# A Nanobody Against a DUF2493 Domain-Containing Protein

The target, a DUF2493 domain-containing protein: MKIAVIGSRTFDDAKFLSETLDAHNISLLISGGASGADALAEQYAHQKGVKTHIIKPDYKRFGRGATFVRNKEIVLSSEMLIAFWDGKSKGTQYTIEMARTHNVKVQVKYF

The starting nanobody: QVQLQESGGGLVQAGDSLRLSCAASGRTFRNRVMGWFRQAPGKEREFVAASVSKTFYADSVKGRFTISRNNAKNTVYLQMNSLKPEDTAVYYCVAARYVDEVTGLLDSRVDYWGQGTQVTVSS

Backbone model:
């Protein structure tokens, strides 16, 4: 299954992330290359030998809209999105909403 | 070391209301998941409600129970309305780090348990 991991930059619990992802058979881990949840997911994939697809914002091409374009690409590339969300960060909120609008399966872990 | 102390339990009649309180001592729980579990005699502990940035409820209590919190006092409350004999249980205040949007708070994810307060609802 192609799984995207998103979440708040304040998420710092590698053990909980590993336990969450261990429940899935992951063929491709998709990440935005940010700190927090993204970074921990990339570390998880490295340790487990899971293939990754890291989609970073292209600020040179898209300017201030780069993160929105990148987040849409993450959603459209995935079969499932797992979010580690503080319930407050707007970037994570908008990406969750976009995934639901595009009928991508979503799991949200509030912290 | 964190301690959770419940209060407000007791004996009531079906249809009555009751408010449980839980005071946390030690560290602040300002950004922690706080919640309630209950255990009826001979049954497993079950999730009742949780509060973090939003609130979560077990289906059996939706519309009847309301969780709230006062972060300044490190206190969480459970307002229980329209009580039924099936609500008879020991109610435990809990603290955790995470809650799932769909499954709520799992027993295995609880970091701290209160001692419990008895709620008995007679018909």

Numbering runs sequentially along each chain, without an antibody scheme. The target's site comprises helical F16, E19 and R100, strand residues V108, K109 and Y110, and loop residues F11, D12, D13, D86, G87, K88 and F111.

All structures and outcomes here are computational, predicted and scored by a model rather than measured in an experiment. Each variant changes the nanobody and is compared with the reference, the best design so far.

## M34R and V99I

What do M34R in CDR1 and V99I in CDR3 do? The variant is expected to be a stronger binder and becomes the reference. Position 34 makes no steady target contact either way, and I99 keeps valine's backbone hydrogen bond with target Y110. Nanobody R30 gains a salt bridge to target D12, so the benefit may be indirect.

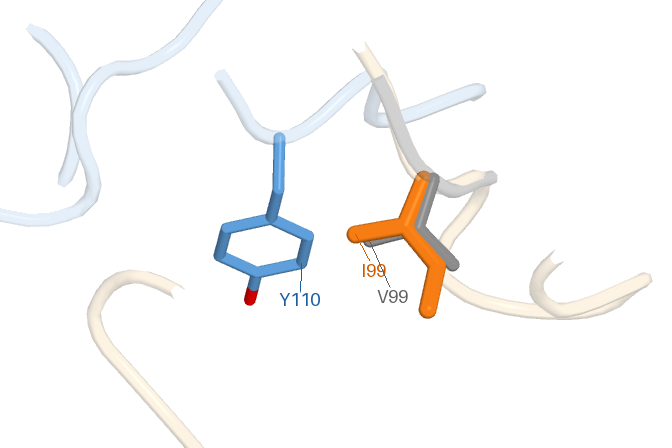
V99I beside target Y110, with the old side chain gray, the new one orange and target residues blue. Throughout, dashed lines are the polar contacts of just the one model drawn; the description keeps to bonds found in a majority of the models.

## F56Y and Y98F

Can F56Y in CDR2 and Y98F in CDR3 trade a hydroxyl? The calculation strongly disfavors this, finding no reliable pose. F56 packed on target Y110, while Y98 packed on target F11, D13, F16 and F111 and hydrogen-bonded to D13. Losing that bond could matter, as could adding polarity at 56.

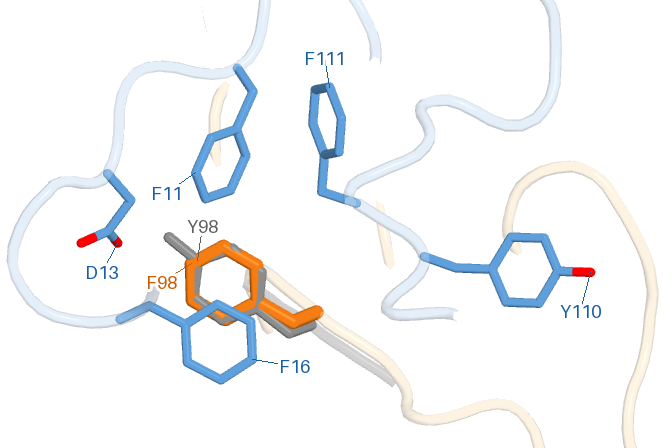
Y98F with target F11, D13, F16, Y110 and F111.

## S53R and E101Y

How do S53R in CDR2 and E101Y in CDR3 fare? They are far inferior by the score, and placement becomes uncertain. S53 lay against target G87, where arginine may be too large. E101 formed a salt bridge with target R100, paired backbones with V108 and packed on V108 and Y110; tyrosine cannot supply its charge.

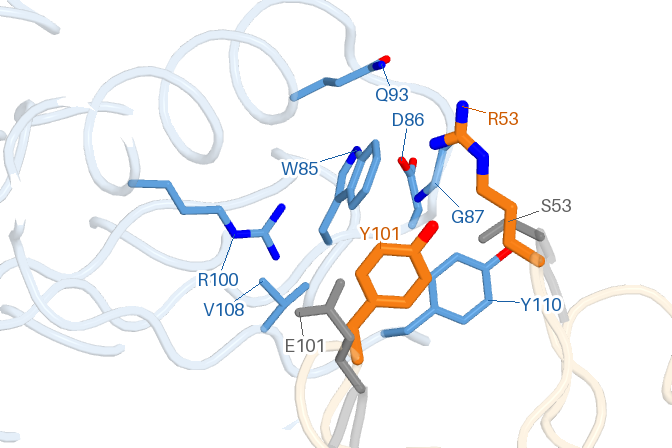
E101Y and S53R amid target residues including G87, R100, V108 and Y110.

## D100K and E101K

What if D100K and E101K reverse two CDR3 charges? A much weaker binder is expected, with no dependable pose. The acids paired with target K109 and R100, respectively, so lysines would probably meet repulsion there.

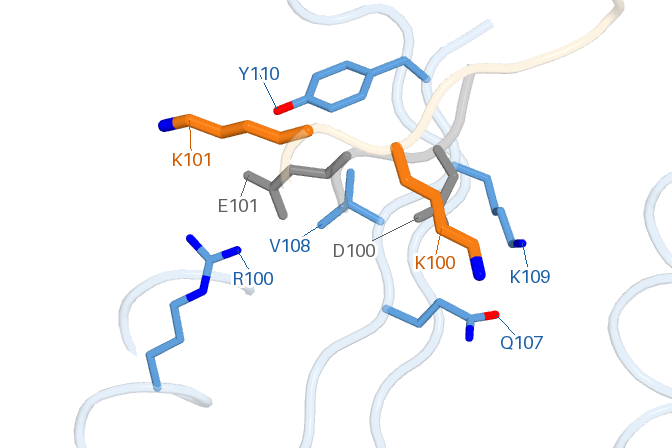
E101K and D100K with target R100, Q107, V108, K109 and Y110.

## S53G and I99F

What comes of S53G with I99F? The pair is predicted to be neutral, and the reference stays. Glycine gives up the contact with target G87, while F99 keeps the backbone bond to target Y110 and adds packing on it. These effects may cancel, or both may be small.

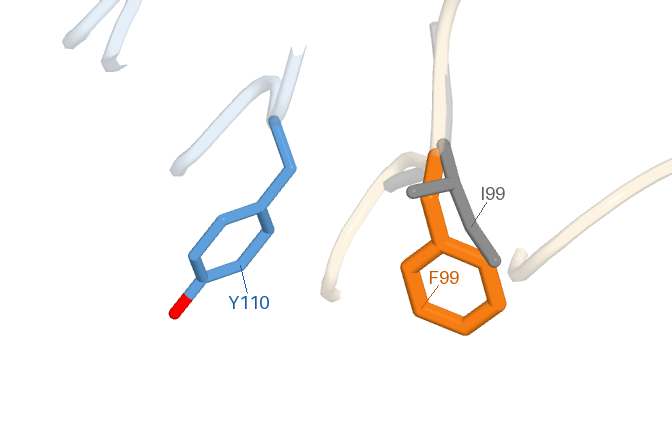
I99F beside target Y110.

## Y98R and D100S

Does CDR3 accept Y98R with D100S? The changes are predicted to be highly deleterious, leaving the pose unresolved. Arginine might suit target D13, but it lacks a ring for the neighboring phenylalanines, and serine cannot form a salt bridge with target K109.

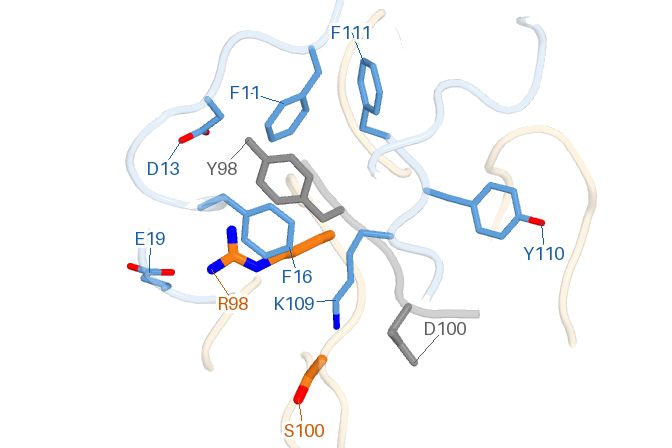
Y98R and D100S laid onto the earlier design's pose, near target residues including D13, F16, K109 and F111.

## F56I and D100N

What about F56I with D100N? The variant is far inferior by the score and has no trustworthy pose. Asparagine keeps aspartate's shape but loses the charge facing target K109, while isoleucine removes the ring against target Y110. Either loss could be responsible.

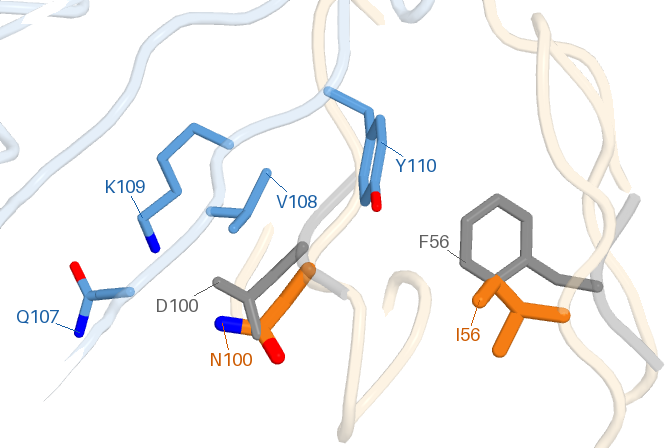
D100N and F56I with target Q107, V108, K109 and Y110.

## R30H and S53R

What happens with R30H in CDR1 and S53R? The calculation heavily disfavors them and cannot place the nanobody reliably. R30 formed salt bridges with target D12 and D13, which shorter, mostly neutral histidine is unlikely to keep. Arginine at 53 may again crowd target G87.

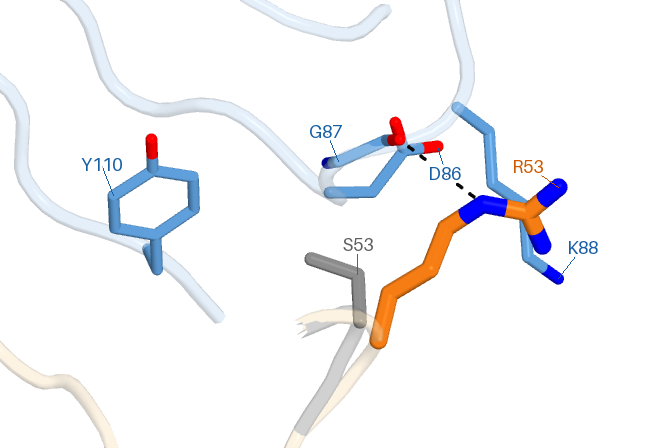
S53R with target D86, G87, K88 and Y110.

## D100P and E101D

How does the loop take D100P and E101D? Predicted binding is much weaker, with no settled pose. Proline removes the partner of target K109 and may distort the backbone pairing on either side. Aspartate stays acidic but might fall short of target R100.

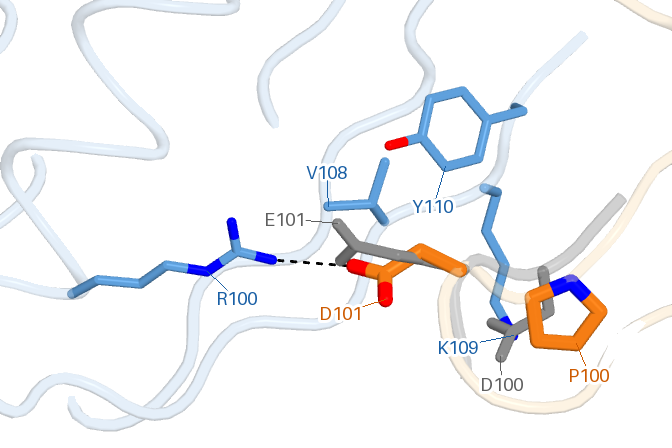
E101D and D100P with target R100, V108, K109 and Y110.

## R30V and Y98N

Where do R30V and Y98N lead? To a far inferior score and an uncertain pose. Valine has no charge for target D12 and D13, and asparagine, though able to hydrogen-bond, offers little surface to the target's phenylalanines.

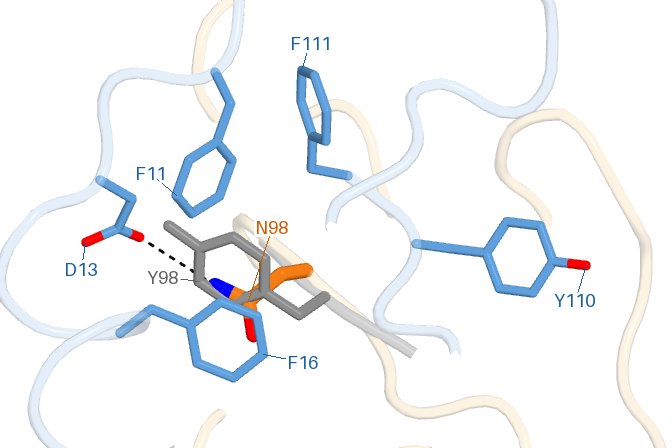
Y98N with target F11, D13, F16, Y110 and F111.

## F56L and R109I

Can F56L and R109I, the latter in CDR3, serve the interface? They are strongly disfavored by the calculation, and no convincing pose emerges. Nanobody R109 packed on target F16 and formed a salt bridge with E19; isoleucine could replace only the packing. Leucine may also fit target Y110 less well than a flat ring does.

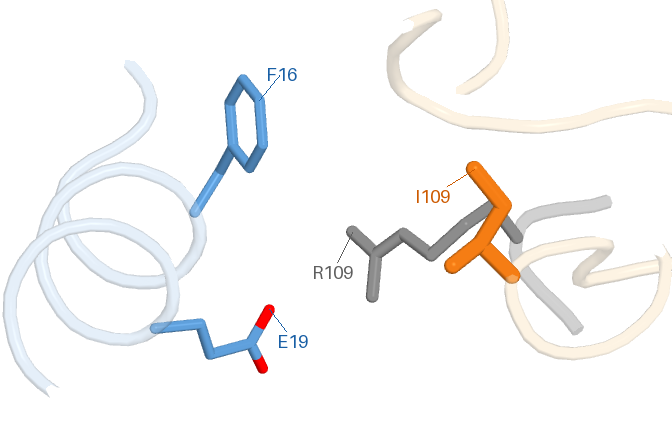
R109I with target F16 and E19.

## F56I and R97N

What follows when F56I accompanies R97N in CDR3? The variant is expected to be a weaker binder, though it keeps a pose. I56 loses the packing on target Y110. N97 gives up the salt bridge to target D13 and only grazes Y110 and F111. Nanobody S53 trades its contact with target G87 for a hydrogen bond to the F111 backbone, apparently without making up the losses.

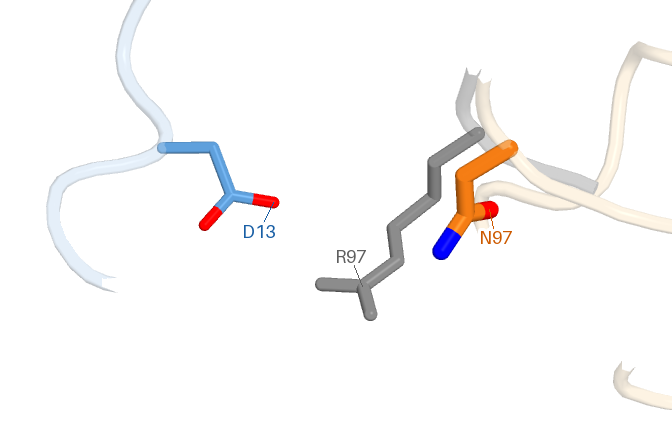
R97N beside target D13.

## F29S and K54P

What is the effect of F29S in CDR1 and K54P in CDR2? They are predicted to be beneficial, and both enter the reference. Position 29 has no steady target contact before or after, and proline packs on target Y110 as lysine did. The contacts do not explain the gain, although proline may stiffen the loop.

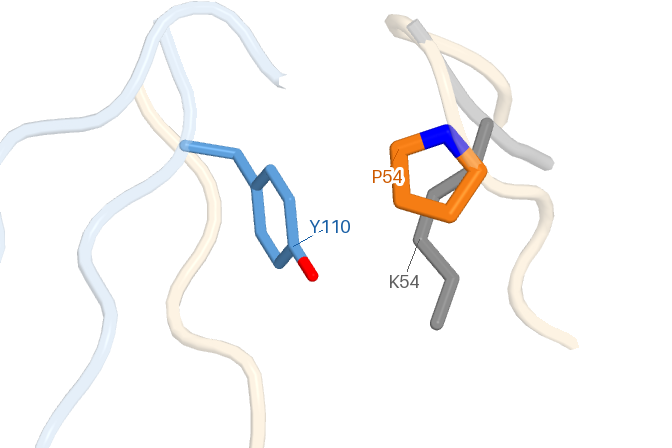
K54P beside target Y110.

## R97L and R109G

How do R97L and R109G compare? They are predicted to be severely deleterious, with no reliable placement. These nanobody arginines formed salt bridges with target D13 and E19, respectively, and neither replacement can answer an acid's charge.

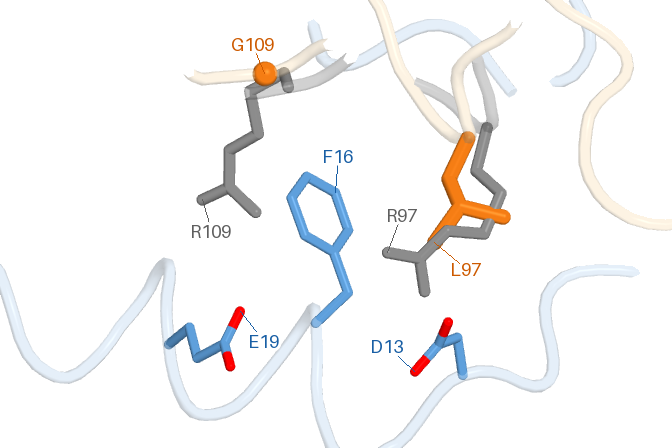
R97L and R109G with target D13, F16 and E19.

## Y98N and I99V

And Y98N with I99V? A far weaker binder is expected, its pose in doubt. Valine supported the backbone bond to target Y110 in the starting design, so the likelier cause is losing the Y98 ring from among target F11, F16 and F111.

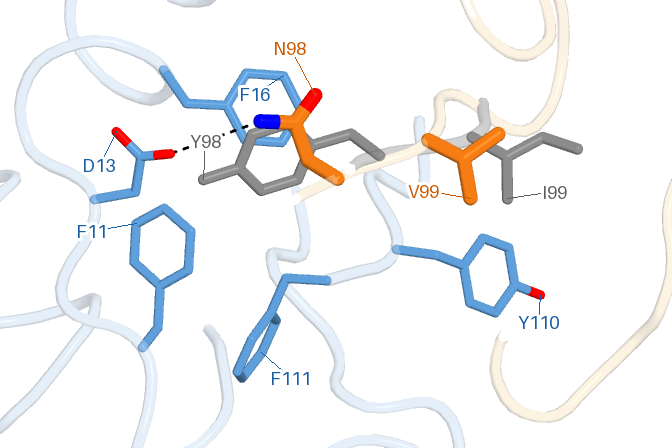
Y98N and I99V with target F11, D13, F16, Y110 and F111.

## I99L and V102E

What do I99L and V102E bring to CDR3? The variant is superior by the score and becomes the reference. L99 keeps the backbone bond and adds packing on target Y110, while position 102 still makes no steady contact. Nanobody R32 gains a hydrogen bond to the backbone of target D86, and Y98 loses touch with target F11. F99 also packed on Y110 in a variant that showed no gain, so packing alone may not explain this.

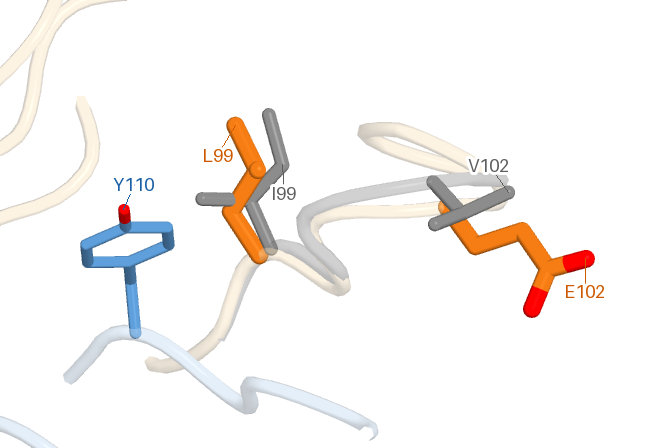
I99L and V102E, with target Y110.

## What the target asks of a binder

The best design is this last variant, carrying F29S, M34R, K54P, V99L and V102E: QVQLQESGGGLVQAGDSLRLSCAASGRTSRNRVRGWFRQAPGKEREFVAASVSPTFYADSVKGRFTISRNNAKNTVYLQMNSLKPEDTAVYYCVAARYLDEETGLLDSRVDYWGQGTQVTVSS

It is far superior to the start by the score, and its interface is predicted with confidence.

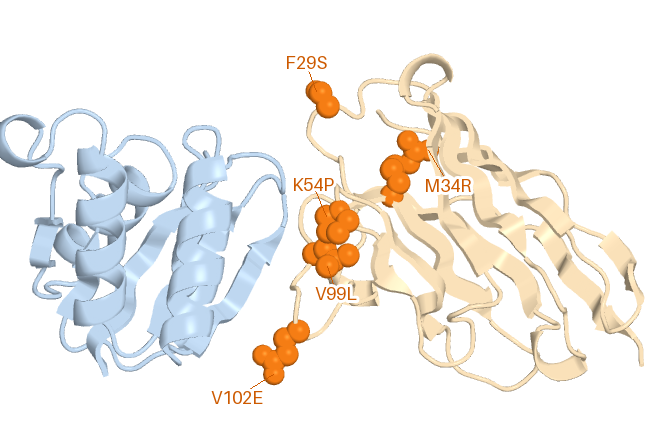
The final complex, with the target pale blue, the nanobody pale orange and side chains that differ from the start as orange spheres.

Because changes came in pairs, preferences at single positions are inferences. The predictions favor a CDR3 that pairs backbones with the target's strand, L99 with Y110 and E101 with V108. They favor matched charges: nanobody D100 and E101 against target K109 and R100, and nanobody R30, R97 and R109 against target D12, D13 and E19.

They also favor tyrosine at 98, packing on target F16 and F111 while hydrogen-bonding to D13. Target Y110 is best covered by nonpolar side chains, here nanobody V52, P54, F56 and L99, and position 53 seems best kept small beside target G87.

The calculations argue against removing or reversing the paired charges, replacing F56 or Y98 even with close relatives, and placing arginine at 53. The favored variants leave these residues intact and change their neighbors or positions outside the interface.